The target is an alpha-glucosidase C-terminal domain-containing protein from Faecalibacillus, possibly just one domain of it.

Target sequence: MTLGKYELIMKDDENIYAYKRLYKDEEMIVYCNFSNQEVSYDASILKNEKILIQNYEKHQKGTLKPYESIVFYQKSRA

Starting nanobody, numbered sequentially along the chain like the target: QVQLQESGGGLVQPGGSLRLSCAASGSISSFLIMGWYRQDPGKGRELVALIIGADFTDYAGSVKGRFTISRDNAKNTVYLEMSSLKPEDTAVYYCNALRRKGDRGREEFWGQGTQVTVSS

The two are predicted to dock like this:
């Protein structure tokens, strides 16, 4: 993984801690759901993603299960 | 109320090593995210390292390859192993931790900071 600039995203959401790392055309995107309920995130930023790490066996795109943590990697395109 | 206390800072020569510890007053097994931040006088705190869950780690570009974050749940402690230290690493280092607040939301905890000074 190339080293990129850290940027918090969804800062106003009390249940989701999320950030991304950007370096050239590569992105790493992290989502953590701190609630005991399913919550949604805007999946439109995920275009060609791969899952690097997840704490559930399956992930439904755009949705975080209770306490779900997931790390995506993708190449971003202009 | 969990309290975080850092230790292990000090004065070290360029190229040297230090190990920072962050001892929690309670169990850290419930903390989803723990990390280290650092701050120069008059500036905001910048991320140094995060550990998410059991073993996902992420680092600021300026320290990757030189610093290692780890957690020991049995000792309720988070570590930052620092090697190949540079004068640019001089800062106050803060431990940070996040856990669930009841059913929704999160609680954030900060330590009081430990000074690291890298100088010849």
């Amino acid at each position: 993984m190339t080293l990129g600039k850290y940027e918090l995203i969804m800062k106003d959401d009390e249940n989701i801690y999320a950030y991304k790392r950007l370096y050239k055309d590569e992105e790493m995107i992290v989502y953590c759901n701190f609630s005991n309920q399913e919550v949604s995130y805007d999946a439109s930023i995920l275009k060609n993603e791969k899952i690097l790490i997840q704490n559930y066996e399956k992930h439904q795109k755009g949705t975080l299960k209770p306490y779900e943590s997931i790390v995506f990697y993708q190449k971003s395109r202009a | 109320q969990v309290q975080l206390q850092e230790s292990g800072g000090g004065l070290v020569q360029p190229g040297g090593s230090l190990r920072l510890s962050c001892a929690a007053s309670g169990s850290i097994s419930s903390f989803l995210i723990m990390g280290w931040y650092r701050q120069d006088p008059g500036k905001g705190r910048e991320l140094v390292a995060l550990i998410i869950g059991a073993d996902f780690t992420d680092y600021a570009g300026s320290v990757k390859g030189r610093f290692t974050i780890s957690r020991d749940n049995a000792k309720n402690t988070v570590y930052l192993e620092m090697s190949s230290l540079k004068p640019e690493d001089t800062a106050v280092y803060y431990c940070n931790a996040l856990r669930r607040k009841g059913d929704r939301g999160r609680e954030e905890f900060w330590g009081q900071g430990t000074q690291v000074t890298v100088s010849s």

The structures and binding effects we discuss are all inferred by computation, and none has been measured.

We begin with Leu32Ile, in the binder's CDR1. There is reason to expect that this swap makes binding neither stronger nor weaker. Leucine rests against the target's Phe34, and so does isoleucine. The two are hydrophobic isomers, and the ring seems indifferent to where the side chain branches. The starting design remains the current lead.

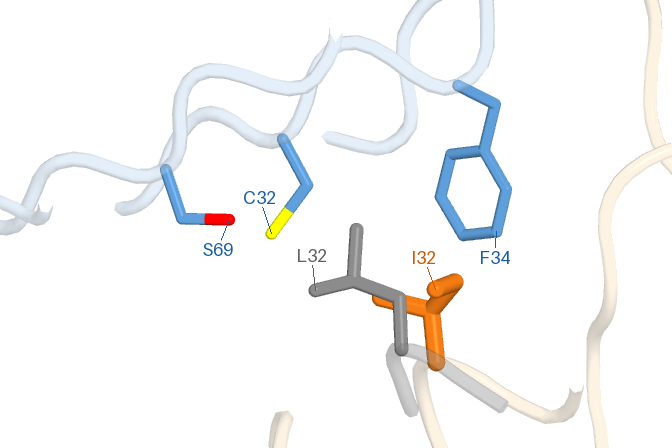
Leu32Ile near the target's Cys32, Phe34 and Ser69, with the old side chain in gray, the new one in orange and target residues in blue. Each close-up shows one of several predicted models, with close polar atoms joined by dashes; the discussion ignores those that don't recur across predictions.

Next is Tyr59Glu, in CDR2. Predicted affinity stays about the same. The binder hydrogen-bonds to the target's Arg21 through its backbone here, and glutamate offers the same backbone as tyrosine. That probably explains why such a different side chain matters so little. We keep Tyr59.

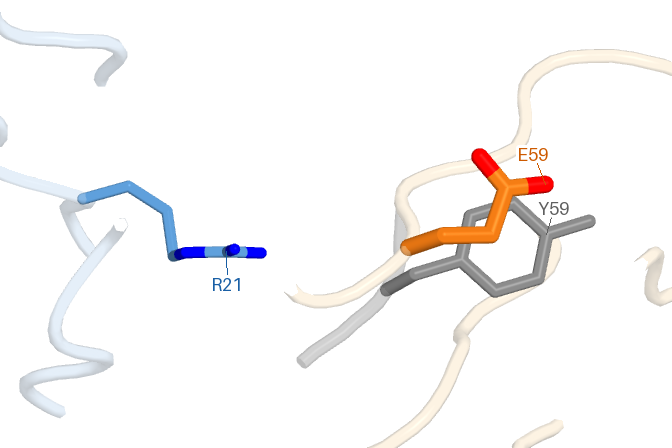
Tyr59Glu beside the target's Arg21.

Now take Ile33Gly in CDR1, Phe56Leu in CDR2 and Leu98Val in CDR3. Owing to these swaps, the modelled complex weakens. In the current lead, Ile33 and Leu98 both lie against the target's Tyr17 and Phe34, with Ile33 also reaching its Cys32, while Phe56 covers its Met28, Ile53 and Val71. The variant cannot be placed reliably, so its contacts are unknown. Every swap removes hydrophobic bulk, which may leave these surfaces poorly filled, but we cannot single one out. None is kept.

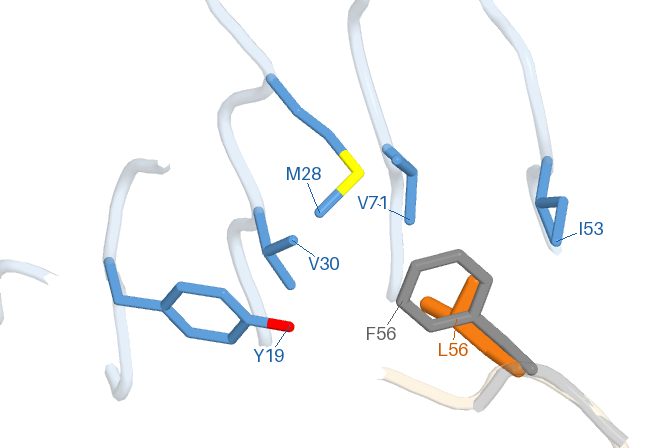
Phe56Leu, with the variant laid onto the earlier design's pose, near the target's Met28, Ile53 and Val71.

Our next design combines Ile33Arg, Phe56Trp and, in CDR3, Arg106Gly. Its predicted interaction with the target suffers, and again the binding geometry is uncertain. Arginine at 33 would bring charge to a hydrophobic patch, and tryptophan would need more room than Phe56. Glycine removes an arginine that leans on the target's Phe34 and hydrogen-bonds to the backbone of its Asp13, Glu14 and Ile16. Any of these could be costly, and the current lead stands.

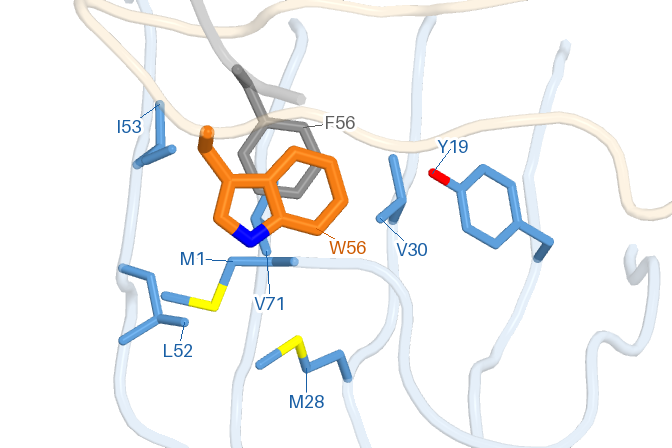
Phe56Trp among target residues including Tyr19, Met28, Ile53 and Val71.

We return to CDR1 with Leu32Phe. Benchmarked against the current lead, this design ranks about equally for predicted binding. Phenylalanine meets the target's Phe34 as leucine does, and the larger side chain finds no new partner. Several hydrophobic shapes apparently serve here, so Leu32 stays.

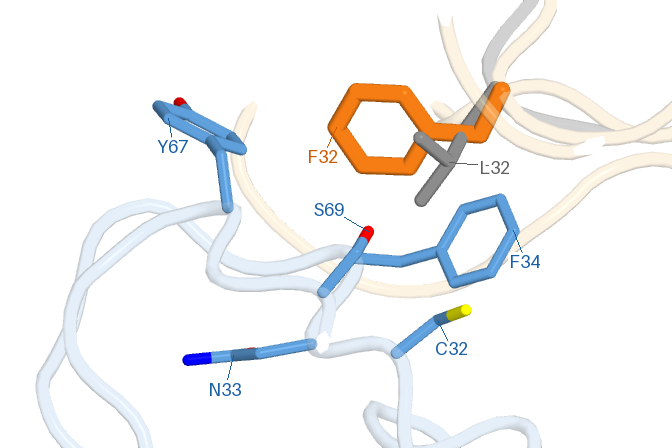
Leu32Phe with the target's Cys32, Phe34 and Tyr67 nearby.

Consider Asp58Glu and Tyr59Asp in CDR2, with Arg100Tyr in CDR3. All told, this design is predicted to bind more weakly. In the current lead, Asp58 forms a salt bridge with the target's Arg21 and a hydrogen bond with its Tyr19, Tyr59 bonds to Arg21 through the backbone, and Arg100 lies along the target's Tyr67. The variant has no dependable pose to compare. Glutamate's extra length might upset the geometry at 58, though the other swaps could also be responsible. We leave them all behind.

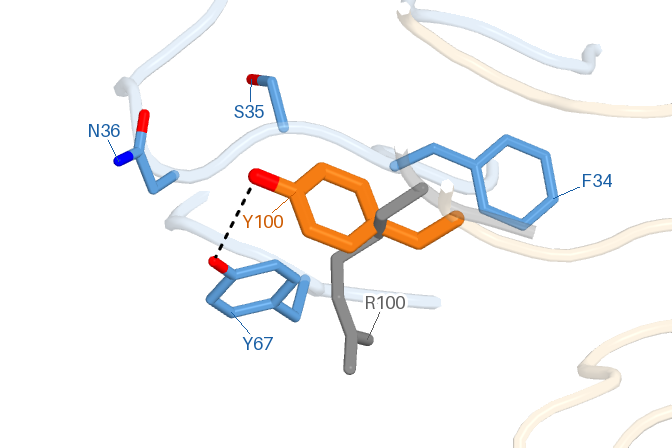
Arg100Tyr near the target's Phe34, Ser35, Asn36 and Tyr67.

Further along CDR3 comes Asp103Thr. We can expect this swap to leave binding essentially unchanged. Aspartate touches the target's Asn36 and hydrogen-bonds to it through both side chain and backbone. Threonine retains only the backbone-to-backbone bond, which suggests that the aspartate side chain adds little. The current lead is unchanged.

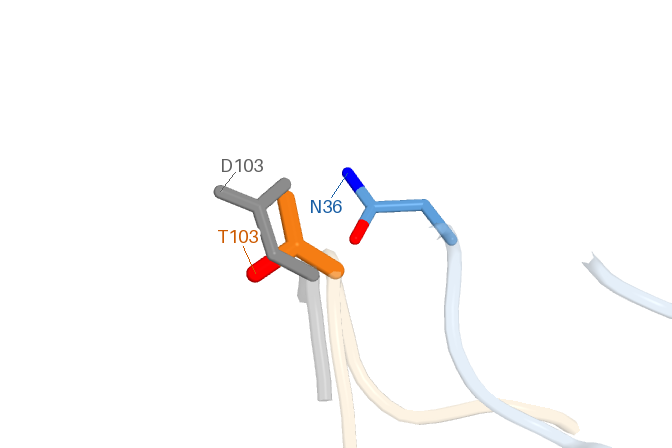
Asp103Thr next to the target's Asn36.

Then we have Leu50Phe and Asp58Asn in CDR2, with Leu98Phe in CDR3. Predicted affinity goes down. The original leucines sit against target aromatics, Leu50 on Tyr19 and Leu98 on Tyr17 and Phe34, and bigger rings might crowd them. Asparagine, being neutral, cannot reproduce the salt bridge from Asp58 to the target's Arg21. These remain guesses, because the variant settles into no trustworthy arrangement, and we do not carry it forward.

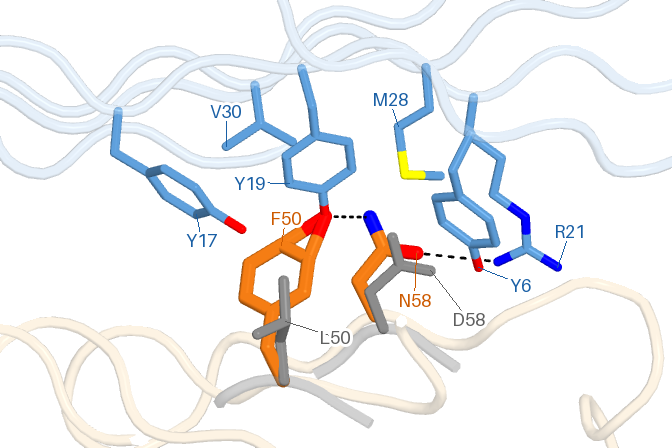
Asp58Asn and Leu50Phe facing target residues including Tyr17, Tyr19 and Arg21.

The next design brings together Gly53Asn in CDR2 with Leu98Met and Arg106Lys in CDR3. With these swaps, the modelled complex strengthens. Gly53 has no lasting contact, whereas asparagine grazes the target's Asn55 and Ser69. Methionine takes over leucine's place on the target's Tyr17 and Phe34. Lysine keeps arginine's contact with Phe34 and its bonds to the backbone of the target's Asp13 and Ile16, now bonds to Glu14 backbone to backbone, and also leans on Ile16. Meanwhile, the binder's Asp103 loses some of its hold on the target's Asn36. The flexible methionine and slimmer lysine may fit more comfortably, but we cannot divide the credit. This design becomes the current lead.

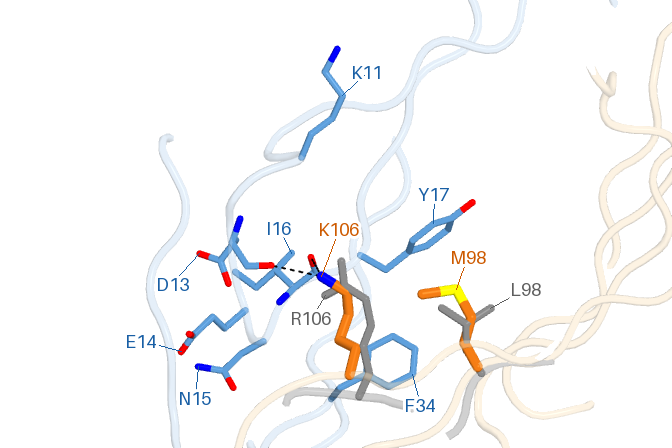
Arg106Lys and Leu98Met beside the target's Asp13 to Tyr17 stretch and Phe34.

On that background we try Arg100Pro. The predicted interaction benefits greatly. Arginine by now touches the target's Phe34 and Tyr67, and proline touches the same rings. Elsewhere, the binder's Asp103 regains its backbone bond and close contact with the target's Asn36, while Lys106 loses its backbone-to-backbone bond with Glu14. Those changes alone hardly explain so large an effect. Proline restricts the backbone and presents a compact nonpolar ring, so it plausibly holds CDR3 in a shape that suits this aromatic surface. Pro100 joins the current lead.

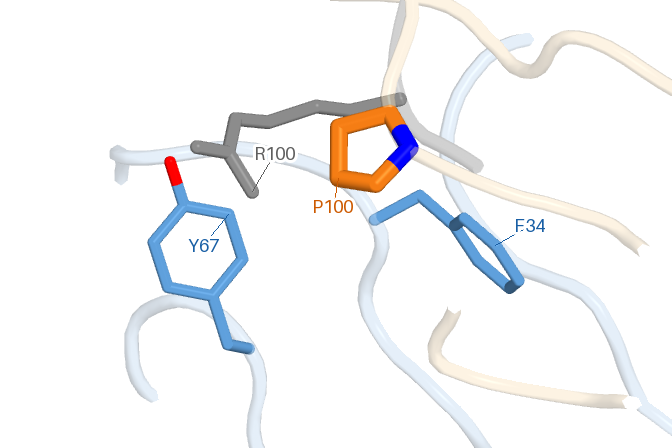
Arg100Pro with the target's Phe34 and Tyr67.

Now we pair Ile33Val with Asp103Gly. Against the current lead, this design ranks higher for predicted binding. Valine stays on the target's Tyr17 and Phe34 but no longer reaches its Cys32. Glycine gives up aspartate's side-chain contacts with the target's Asn36 and preserves the backbone bonds to Ser35 and Asn36. Since contacts are only lost, they do not explain the gain. Perhaps valine fits more easily, or glycine relaxes the loop. Both swaps go forward.

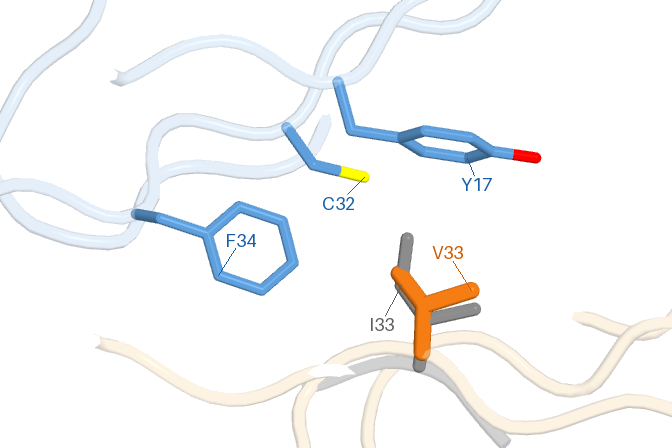
Ile33Val near the target's Tyr17, Cys32 and Phe34.

Next come Asn53Thr in CDR2, and Arg99Glu and Gly103His in CDR3. Altogether, the design is expected to bind more weakly. In the current lead, Asn53 hydrogen-bonds to the target's Ser69, but threonine only brushes Ser69 and Asn55. Position 99 reverses its charge and remains in faint contact with the target's Phe34. Histidine keeps the backbone bonds at 103 and adds contact with the target's Asn36, while the binder's Lys106 slips off Asn15. The lost Ser69 bond is one plausible cause, though nothing isolates it. We keep the current lead.

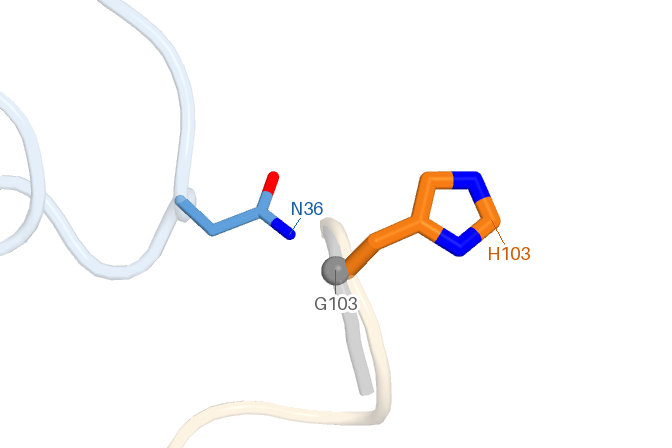
Gly103His alongside the target's Asn36.

Another design combines Leu32Arg, Asn53Thr and Lys106Leu. There is reason to expect that these swaps make binding much weaker. Arg32 retains the target's Phe34, reaches Tyr67 and bonds to its backbone, but Thr53 makes no sustained contact. Leu106 keeps only Phe34, losing lysine's contacts along the target's Asp13 to Ile16 loop. The binder's Arg104 also trades its salt bridge with Glu14 for a hydrogen bond to Gln37, and its Ile52 shifts from the target's Cys32 to Tyr19. Leucine has no charged tip to offer backbone carbonyls, so release of that loop is a likely contributor. None of these swaps is kept.

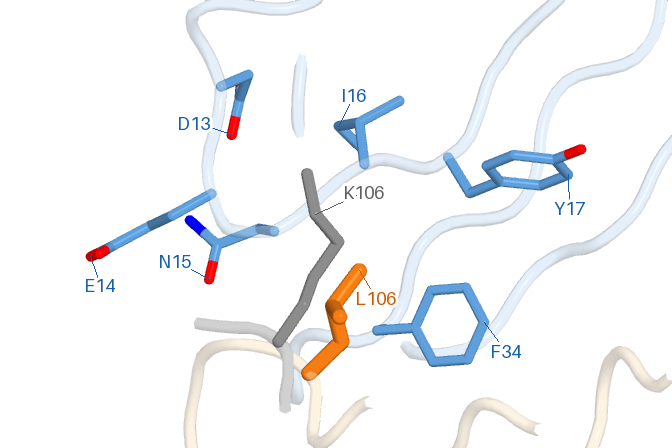
Lys106Leu beside the target's Asp13 to Tyr17 stretch and Phe34.

We now revisit Leu32Ile, together with Ile52Leu and Ala54Asn in CDR2. Predicted affinity goes up. Ile32 touches the target's Cys32 as well as Phe34, and Leu52 maintains isoleucine's contact with that cysteine. Where Ala54 has no regular partner, asparagine nestles against the target's Ile53, Asn55 and Ser69 and bonds to the Ser69 backbone. The binder's Asn53 also gains a bond to the backbone of the target's Tyr67. This polar network is an attractive explanation, especially as Leu32Ile alone made little difference earlier, but the swaps arrive together. All three enter the current lead.

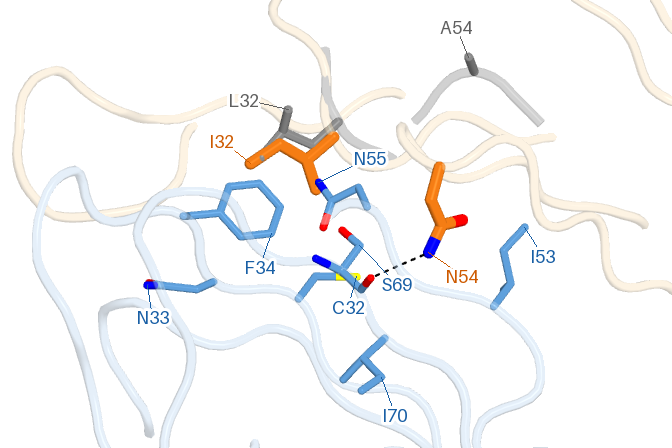
Leu32Ile and Ala54Asn near target residues including Cys32, Phe34, Ile53, Asn55 and Ser69.

Staying in CDR2, we try Asp58Trp. Owing to this swap, the modelled complex weakens sharply. Tryptophan lies against the target's Tyr6 and Arg21, but the salt bridge to Arg21 and the hydrogen bond to Tyr19 are gone. Added surface apparently cannot replace a short, well-placed carboxylate. That reading also fits the earlier designs containing the longer glutamate or the uncharged asparagine, although those carried other swaps. Asp58 stays.

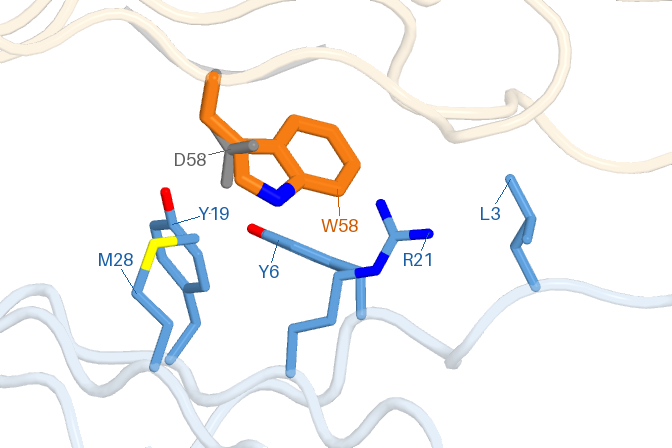
Asp58Trp among target residues including Tyr6, Tyr19 and Arg21.

Back in CDR1, we have Ser30Gly. The predicted interaction is largely unaffected. Neither serine nor glycine engages the target consistently, and although the binder's Ile32 picks up contact with the target's Tyr67, this brings no evident benefit. We retain Ser30.

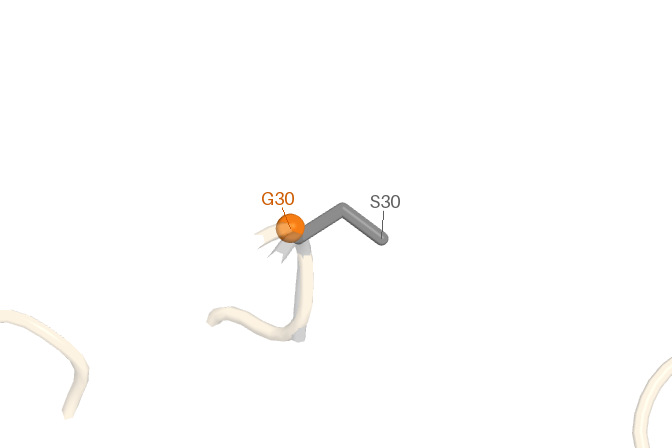
Ser30Gly, with no target residue close enough to be drawn.

Now consider Asn54Tyr. Compared with the current lead, it ranks lower for predicted binding. Tyrosine touches the same target residues, Ile53, Asn55 and Ser69, but bonds to the Ser69 side chain instead of its backbone. Next door, the binder's Asn53 loses its bonds to the target's Ser69 and Tyr67. The bulky ring probably disturbs an arrangement that the smaller asparagine supports, so Asn54 stays.

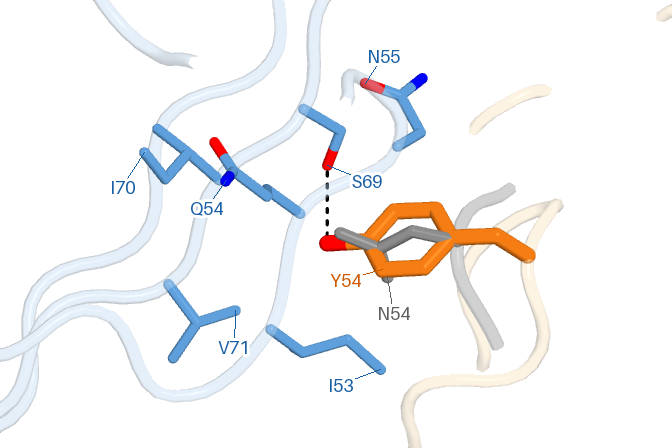
Asn54Tyr with target residues including Ile53, Asn55 and Ser69.

The best design overall therefore carries Leu32Ile, Ile33Val, Ile52Leu, Gly53Asn, Ala54Asn, Leu98Met, Arg100Pro, Asp103Gly and Arg106Lys. Its interface is modelled with confidence, and it is predicted to bind far better than the starting nanobody.

Its sequence is: QVQLQESGGGLVQPGGSLRLSCAASGSISSFIVMGWYRQDPGKGRELVALILNNDFTDYAGSVKGRFTISRDNAKNTVYLEMSSLKPEDTAVYYCNAMRPKGGRGKEEFWGQGTQVTVSS

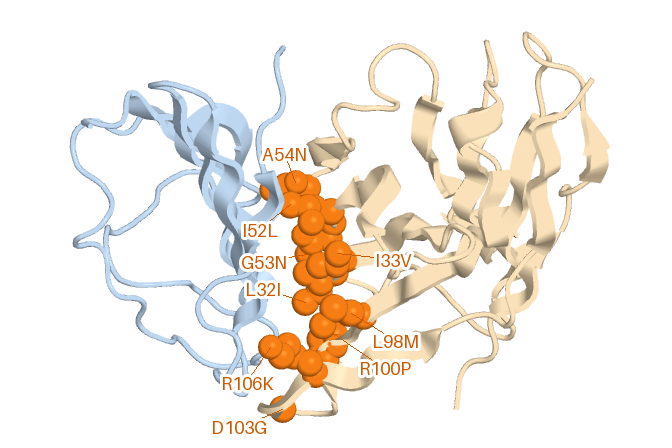
The whole final complex, with the target in pale blue, the binder in pale orange and side chains that differ from the start as orange spheres.

So what does this target want? The predictions favor hydrophobic side chains around its Tyr17, Cys32, Phe34 and Tyr67, supplied by the binder's Ile32, Val33, Leu52, Met98 and Pro100, with proline the clearest individual gain. They favor retaining Phe56 over the target's Met28, Ile53 and Val71, with Leu50 on Tyr19 and the framework's Leu47 on Tyr6, though none of these is tested alone.

Around those patches, the predictions favor precise polar partners: Asp58 for the target's Arg21 and Tyr19, asparagines at 53 and 54 for the region around its Ser69, and Lys106 for its Asp13 to Ile16 loop, accompanied by Arg104 and the Gly105 backbone. Binder positions 59 and 103 work mainly through their backbones and appear more forgiving.

What the predictions discourage is trading those polar contacts for bulk, most clearly at 58 and also at 54. With less certainty, since the swaps come in groups, they argue against threonine at 53, leucine or glycine at 106, and stripping away or charging the hydrophobic side chain at 33.